Student: The target is a signaling protein from Lactobacillus delbrueckii: MQEKEELKQYLIDHLDEAIEKHYLQVYYQPVIRTLTGRLCGAEALIRWIDPVKGFLSPDDFSPLFEEMNLSYKVDRYVIQEVTQGLRGRIDKGILQ

The starting antibody Fv, numbered sequentially along each chain, is: VH: DVQLQESGPSLVKPSQTLSLTCSVTGDPVHSPQSSWIRKFPGNRLEYMGYVSVTGSTYYNPSLKSRISITRDTSKNQYYLDLNSVTTEDTATYYCANGNFQYWGQGTLVTVSA VL: DIVLTQSPATLSVTPGNSVSLSCRASQSVNNNLHWYQQKSHESPRLLIKFADELESGIPSRFSGSGSGTDFTLSINSVETEDFGMYFCQQIFDQNMTFGGGTKLEIK

Here is the predicted structure of the unmutated complex.
């Protein structure tokens, strides 16, 4: 219980830094149709790779930020990262 | 400062379960994660897996269902169980904290008939 | 799995000279790469975190560079205490794989 509360406080205190310094990272995994084995898109996933706490999955931080009404910061960051990624691929002609 | 120390048997027979303990001492450490790593003869390091601060686990697929990593937060201890060992599991076993700043001294485990 | 390939496998150097060690990843890991030193009968010691951040207490003659797939550990003016094994590790994926290592030995 005390360890869980200390983790919660750490995550709250460092969310802005994690966004600013890209400890929150968006990954793209190919989405493959199981019946054809062909690529049908990409799924954006998020991870928190923390310099102090190490690797944190969404299960470690998402419920807390929903409880504290901080999810909008994470959602905004994801949208920004996905949008910049799509713009870069469009500029290079990848998404013709 | 944080100190980690592995303990357990140095000799295990094939087909048995290798069980190791990582004890964490020093400053108040709410270690975020505890990882297990092993070094084979020939200096090859293999990441084995972790148990997270919330109790969730990740295991290297090469170890499949043979591995279990657990924790006892009241004792500041983390445990590695590796089932059905063979001589290929002979290695020096390390525990490390979540950001890999602190490592135990390592314990050599030999699997031999 | 993300494969890390270190080169050279062995590097012989006279103390006082500078060296560079290479680590190449099979896919981009961004800056999520750590460098370690391991001397005989010791545990790994974290030298460089996140590709280029020097760990507290590590001499400034050590430095890291690179991002994505190509990473370099540099040691300026090698000292006798620096001989041993050097490993890279990626922490981008949950399977936080290590490179095969570079042995730094006296020439």
């Amino acid at each position: 219980m005390q360890e869980k509360e200390e983790l919660k406080q750490y995550l709250i205190d460092h969310l802005d830094e994690a966004i600013e310094k890209h400890y929150l990272q968006v990954y793209y995994q190919p989405v493959i149709r199981t019946l054809t084995g062909r690529l049908c898109g990409a799924e954006a996933l998020i991870r928190w790779i923390d310099p102090v706490k190490g690797f944190l999955s969404p299960d470690d931080f998402s419920p807390l930020f929903e409880e504290m009404n901080l999810s909008y910061k994470v959602d905004r960051y994801v949208i920004q990262e996905v949008t910049q990624g799509l713009r870069g691929r469009i500029d290079k002609g990848i998404l013709q | 400062d944080v100190q980690l120390q592995e303990s357990g048997p140095s000799l295990v027979k094939p087909s048995q379960t290798l069980s190791l303990t990582c004890s964490v001492t020093g400053d108040p450490v709410h270690s975020p994660q505890s990882s297990w790593i092993r070094k084979f003869p020939g200096n090859r390091l293999e990441y084995m897996g972790y148990v997270s601060v919330t109790g969730s686990t990740y295991y290297n697929p090469s170890l499949k269902s043979r591995i279990s990593i657990t924790r006892d937060t009241s004792k500041n201890q983390y445990y590695l169980d590796l089932n059905s060992v063979t001589t290929e599991d002979t290695a020096t076993y390390y525990c490390a904290n979540g950001n890999f700043q602190y490592w135990g001294q390592g314990t050599l485990v030999t699997v031999s008939a | 799995d993300i494969v890390l390939t270190q080169s050279p496998a062995t590097l012989s150097v006279t103390p006082g000279n500078s060296v560079s060690l290479s680590c190449r990843a099979s896919q981009s890991v961004n800056n999520n790469l750590h460098w370690y030193q391991q001397k005989s009968h010791e545990s790994p010691r974290l030298l460089i975190k996140f590709a280029d951040e020097l760990e507290s207490g590590i001499p400034s003659r050590f430095s890291g560079s690179g991002s994505g797939t190509d990473f370099t550990l540099s040691i300026n003016s090698v000292e006798t205490e620096d001989f041993g094994m050097y490993f890279c590790q990626q922490i981008f994926d949950q399977n936080m794989t290590f490179g095969g290592g570079t042995k730094l030995e006296i020439k």

Tutor: All structures and binding changes here are computed predictions, not measurements.

Student: The first design is heavy Val53Leu/Asn99His with light Phe50Ile. What do the original residues touch?

Tutor: Heavy Val53 meets target Leu7, heavy Asn99 hydrogen-bonds to the target backbone at Pro51 and Val52, and light Phe50 covers target Ile49 and Pro51. Computed binding goes down sharply, with no reliable placement of the antibody. The cause could lie in any replacement, and the starting design remains the parent sequence.

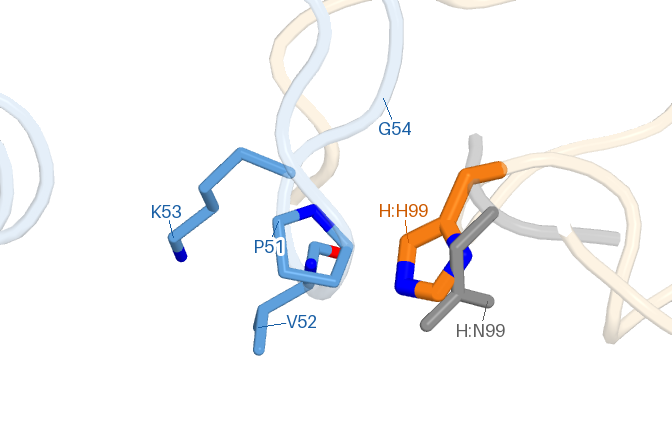
Heavy Asn99His beside target Pro51 to Gly54, with the old side chain gray, the new one orange and the target blue. These views use one predicted model apiece and draw its polar contacts as dashes; the text counts only contacts that most of the models share.

Student: What about heavy Ser52Thr with light Ile91Asn?

Tutor: Heavy Ser52 grazes target Asp60, and light Ile91 rests against target Ile49. Computed binding goes far down and the arrangement is uncertain. A polar amide may suit that hydrophobic neighbor poorly. The parent sequence stands.

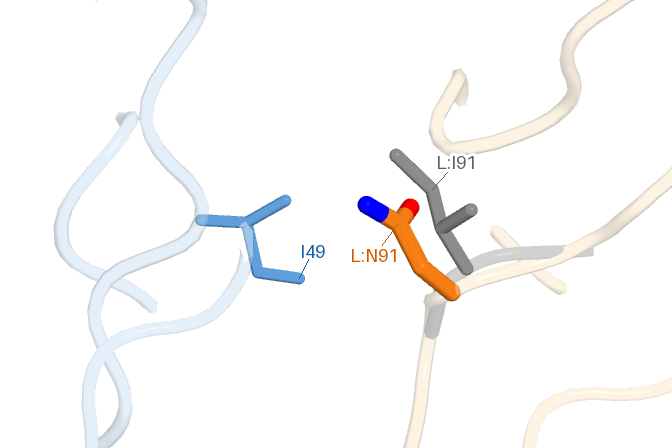
Light Ile91Asn near target Ile49.

Student: And light Phe50Val/Phe92Tyr?

Tutor: Light Phe50 lies over target Ile49 and Pro51, and light Phe92 against target Tyr27. The pair sends computed binding steeply down and is discarded. No dependable structure emerges, though valine plausibly covers too little of the ring's patch.

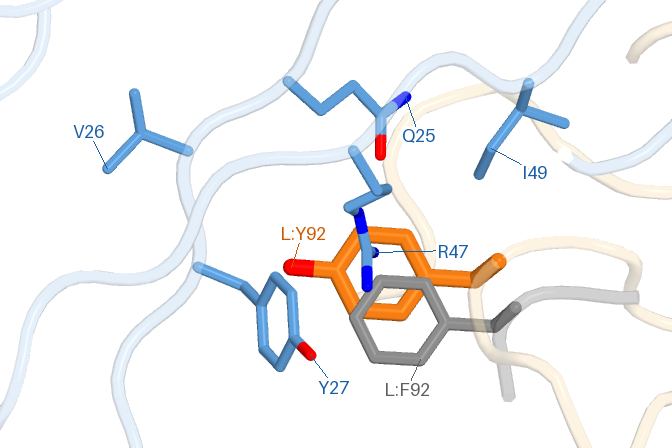
Light Phe92Tyr near target Gln25, Tyr27 and Arg47.

Student: How does heavy Tyr50Lys/Gly98His with light Phe50Tyr fare?

Tutor: Heavy Tyr50 skims target Phe55, heavy Gly98 skims target Lys53 to Phe55, and light Phe50 covers the Ile49 patch. Computed binding goes down heavily, so nothing is kept. The complex is unresolved, but histidine may need room that glycine leaves to the target loop.

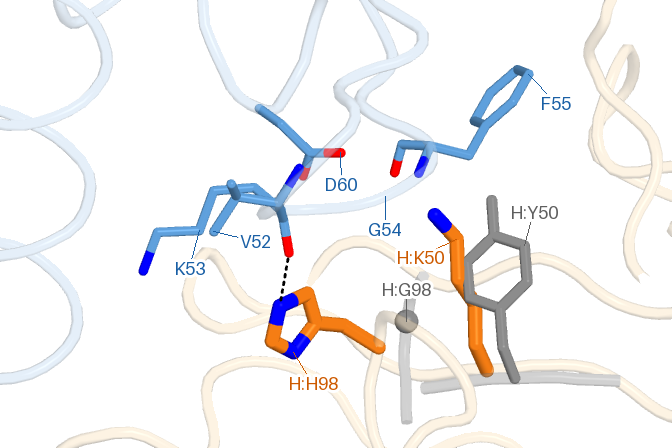
Heavy Gly98His/Tyr50Lys near target Lys53, Gly54, Phe55 and Asp60.

Student: Next is heavy Val53Glu/Gly98Asn with light Asp93Ser.

Tutor: Heavy Val53 contacts target Leu7, while heavy Gly98 brushes the target's Lys53 loop and light Asp93 its Arg47 and Phe55. Computed binding goes down, and the parent sequence stays. Heavy Glu53 keeps Leu7 and forms a salt bridge with target Lys53, while the other new residues make only faint contact. However, heavy Arg71 loses its salt bridge to target Glu3, and heavy Gln33 shifts its hydrogen bond from the target's Phe55 backbone to Lys53. The rearrangement may cost more than the new charge pair supplies.

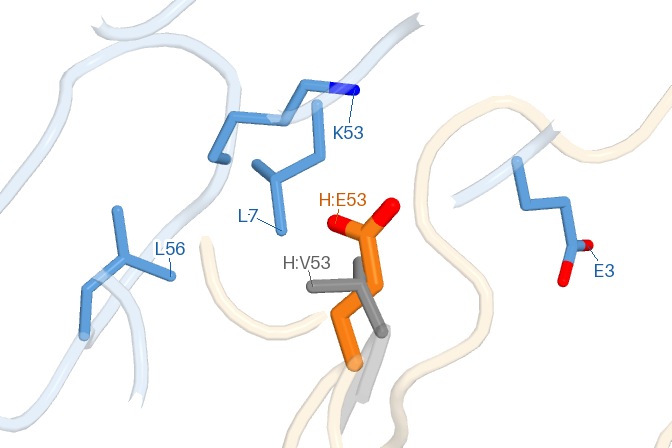
Heavy Val53Glu near target Leu7 and Lys53.

Student: What happens with heavy Asn99Leu and light Asp93Phe?

Tutor: Heavy Asn99 bonds to the target backbone at Pro51 and Val52; light Asp93 only grazes target Arg47 and Phe55. Down goes computed binding, and both are dropped. The geometry is unclear, but leucine's side chain cannot hydrogen-bond, which may matter beside exposed backbone.

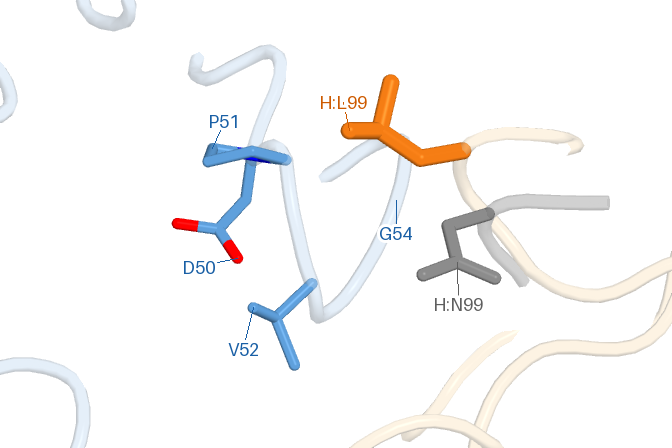
Heavy Asn99Leu near target Asp50, Pro51 and Val52.

Student: Consider heavy His30Met/Gln33Trp/Val53Tyr.

Tutor: Heavy His30 hydrogen-bonds to target Glu6, heavy Gln33 lies against target Phe55 and bonds to its backbone, and heavy Val53 touches target Leu7. Computed binding goes a long way down, without a trustworthy complex. Added bulk and lost polar groups are both possible causes. None carries forward.

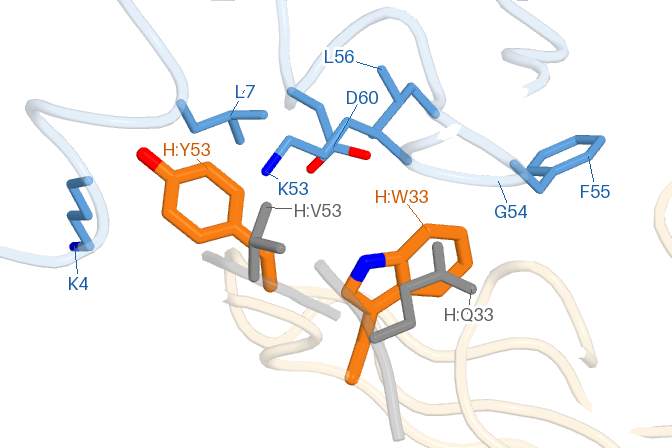
Heavy Val53Tyr/Gln33Trp near target Leu7, Lys53 and Phe55.

Student: And heavy Gly98Asp with light Asn32Leu?

Tutor: Heavy Gly98 borders target Gly54, while light Asn32 hydrogen-bonds to target Gln25 and touches Ile49. Computed binding goes down sharply, leaving the parent sequence in place. No placement is convincing, though crowding at heavy 98 would fit the earlier designs.

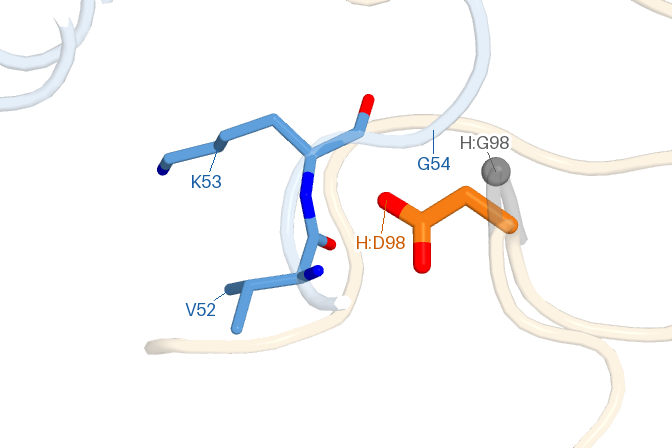
Heavy Gly98Asp near target Val52, Lys53 and Gly54.

Student: What of heavy Pro32Gln/Val53Leu with light Asn30Gln?

Tutor: Heavy Pro32 leans on target Lys53, heavy Val53 on target Leu7, and light Asn30 hydrogen-bonds to target Gln25. Computed binding is about level, so the parent sequence is retained. Heavy Gln32 bonds to the target's Val52 backbone, and light Gln30 to its Val26 backbone. Heavy Leu53 leaves Leu7 for target Lys53 and Asp60, and the heavy Ser31 backbone now bonds to Lys53. Gains and losses may simply cancel.

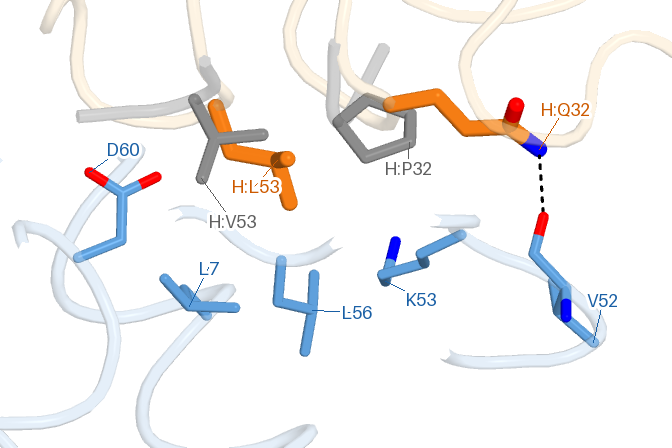
Heavy Val53Leu/Pro32Gln near target Leu7, Val52, Lys53 and Asp60.

Student: How about heavy Val53Thr with light Ile91Trp?

Tutor: The originals make hydrophobic contacts, heavy Val53 with target Leu7 and light Ile91 with target Ile49. This design takes computed binding far down and is set aside. Its structure is too uncertain to tell whether threonine's polarity or tryptophan's size is responsible.

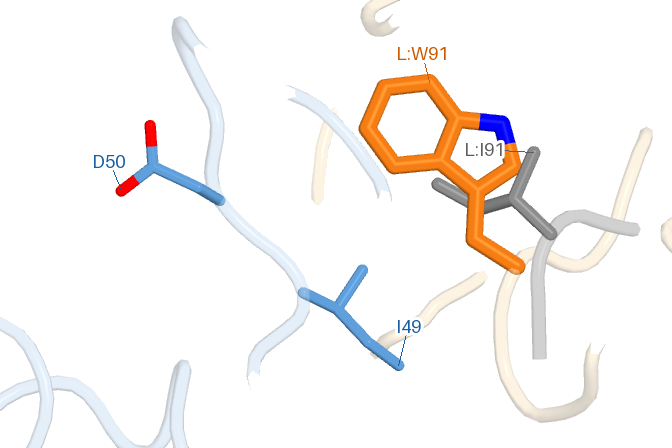
Light Ile91Trp near target Ile49 and Asp50.

Student: Suppose heavy Pro32Glu comes with light Phe50Trp/Ile91Trp.

Tutor: Heavy Pro32 touches target Lys53; light Phe50 and Ile91 flank target Ile49, with Phe50 also reaching Pro51. Computed binding goes down, so these are not adopted. Both tryptophans touch Ile49, but light Trp50 misses Pro51 and heavy Glu32 meets target Val52. The antibody shifts, parting heavy Arg71 from target Glu3 and heavy Asn99 from Val52. The larger rings may be pushing it aside.

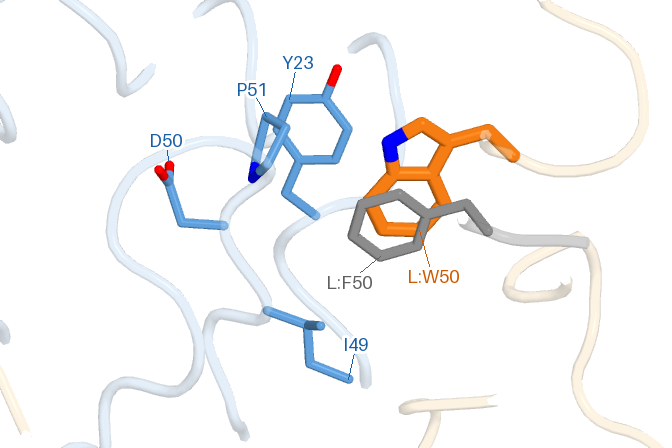
Light Phe50Trp near target Tyr23, Ile49 and Pro51.

Student: What does heavy Gly98Asp do alongside light Asp93Ala?

Tutor: Both originals make slight contact, heavy Gly98 with target Lys53 to Phe55 and light Asp93 with target Arg47 and Phe55. Computed binding goes down steeply, no clear complex forms, and the parent sequence stays. Every design replacing heavy Gly98 loses ground, suggesting a tight space, although none changes it alone.

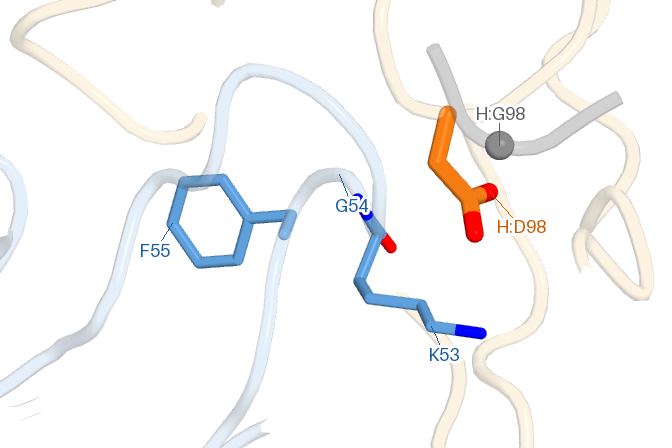
Heavy Gly98Asp near target Lys53, Gly54 and Phe55.

Student: Now take heavy Ser52Ile with light Asn32Asp/Asp93Tyr.

Tutor: Heavy Ser52 brushes target Asp60, light Asn32 engages target Gln25 and Ile49, and light Asp93 skims target Arg47 and Phe55. Computed binding goes down by a wide margin, and all are discarded. The binding arrangement is doubtful, but charge beside Ile49 or a branched side chain beside Asp60 could be unfavorable.

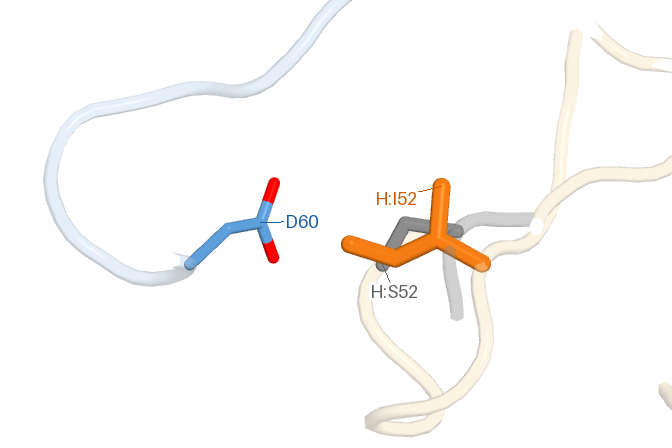
Heavy Ser52Ile near target Asp60, with the variant laid onto the parent sequence's pose.

Student: And heavy Pro32Ser with light Phe92Arg?

Tutor: Heavy Pro32 rests on target Lys53, and light Phe92 on target Tyr27. Computed binding goes up, making this the new parent sequence. Light Arg92 keeps the Tyr27 contact and adds a hydrogen bond to target Gln25; arginine can both lie along a ring and donate hydrogen bonds. Heavy Ser32 makes little contact, but the backbones of heavy Ser31 and Gln33 now bond to target Lys53. Heavy Asn99 loses its bonds to target Pro51 and Val52, and light Asn32 leaves target Ile49. Removing proline may free the loop, since the Ser31 bond also appears with glutamine or glutamate at heavy 32. Neither replacement can be credited alone.

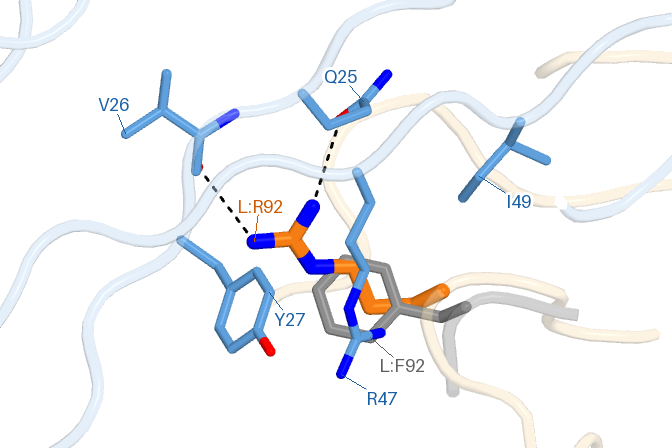
Light Phe92Arg near target Gln25, Val26 and Tyr27.

Student: From there, what about heavy Ser31Asp with light Asn30Lys/Asn32Val?

Tutor: Heavy Ser31 bonds through its backbone to target Lys53, and both light asparagines hydrogen-bond to target Gln25. With these replacements computed binding goes up, and all enter the parent sequence. Heavy Asp31 keeps the backbone bond, while light Lys30 only grazes target Gln25 and Glu81. Light Val32 nestles against target Gln25 and Ile49, and light Ile91 moves from Ile49 to target Phe55. Compact, nonpolar valine may fit better than the leucine or aspartate tried there, though its contribution is not isolated.

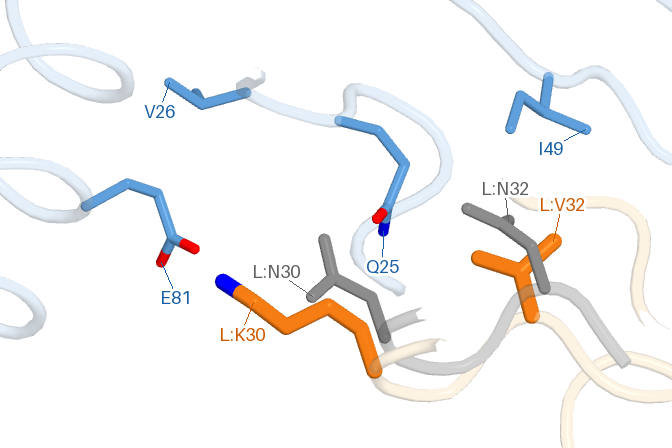
Light Asn32Val/Asn30Lys near target Gln25, Ile49 and Glu81.

Student: How does heavy Thr57Leu/Gln101Thr with light Met96Phe compare?

Tutor: Heavy Thr57 has no consistent target contact, heavy Gln101 hydrogen-bonds to the target's Pro51 backbone, and light Met96 lies against target Phe55. Computed binding goes down, so the parent sequence holds. Neither new heavy residue steadily touches the target. Light Phe96 meets Phe55, but light Ile91 retreats to target Ile49. Threonine is probably too short for the Pro51 bond, and the rigid ring may displace Ile91.

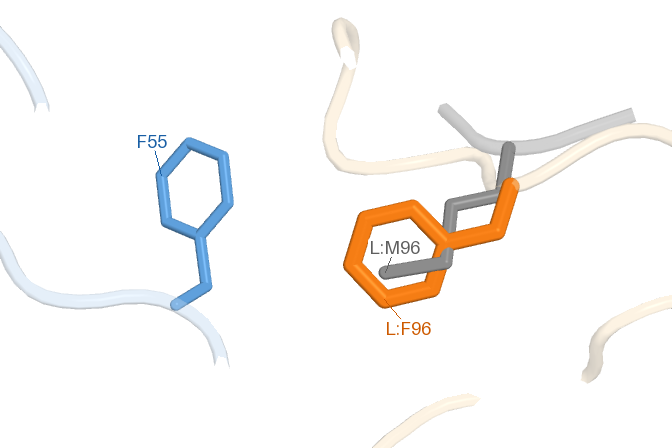
Light Met96Phe beside target Phe55.

Student: And just heavy Gln101Thr with light Met96Phe?

Tutor: Again heavy Gln101 starts bonded to target Pro51, and light Met96 against target Phe55. Computed binding goes down sharply, and neither is kept. Heavy Thr101 merely brushes Pro51, light Phe96 touches Phe55, and light Ile91 again leaves it. The comparison suggests heavy Thr57Leu softens the loss, but the contacts do not explain how.

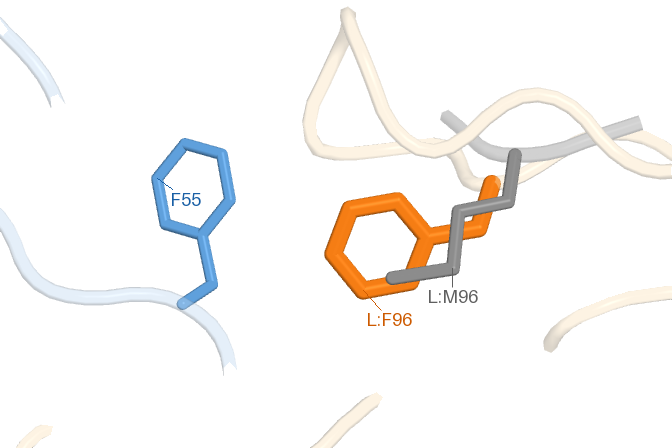
Light Met96Phe against target Phe55.

Student: Which design is best overall?

Tutor: The one with heavy Ser31Asp/Pro32Ser and light Asn30Lys/Asn32Val/Phe92Arg. Its computed binding is far above the start, with moderate confidence in the predicted interface.

Its sequence is: VH: DVQLQESGPSLVKPSQTLSLTCSVTGDPVHDSQSSWIRKFPGNRLEYMGYVSVTGSTYYNPSLKSRISITRDTSKNQYYLDLNSVTTEDTATYYCANGNFQYWGQGTLVTVSA VL: DIVLTQSPATLSVTPGNSVSLSCRASQSVKNVLHWYQQKSHESPRLLIKFADELESGIPSRFSGSGSGTDFTLSINSVETEDFGMYFCQQIRDQNMTFGGGTKLEIK

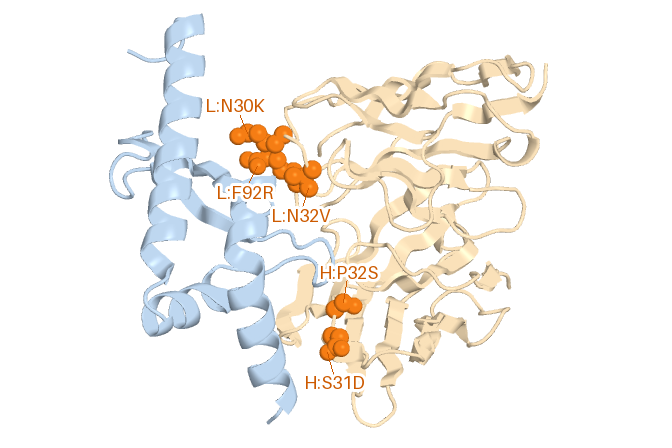
The whole final complex, with the target pale blue, the binder pale orange and side chains differing from the start as orange spheres.

Student: What does this target want from a binder?

Tutor: The predictions favor a close fit around the target's loop from Ile49 to Phe55. Its backbone takes hydrogen bonds from the heavy 31 and 33 backbones and from polar heavy Gln33, Asn99 and Gln101. Its hydrophobic side chains need cover: light Phe50 and compact Val32 at Ile49, and light Ile91, Gln94 and Met96 with heavy Tyr50 at Phe55.

Nearby, target Gln25 and Tyr27 favor a long hydrogen-bond donor such as light Arg92. Light Glu53 bonds to target Tyr23, heavy Thr54 bonds to target Asp60, and nonpolar heavy Val53 covers target Leu7.

The predictions favor small residues at heavy 52 and 98, and a residue other than proline at heavy 32. They argue against replacing light Phe50, putting tryptophan or asparagine at light 91, or combining a shorter heavy 101 with a ring at light 96. Because the replacements come in groups, these preferences remain inferences.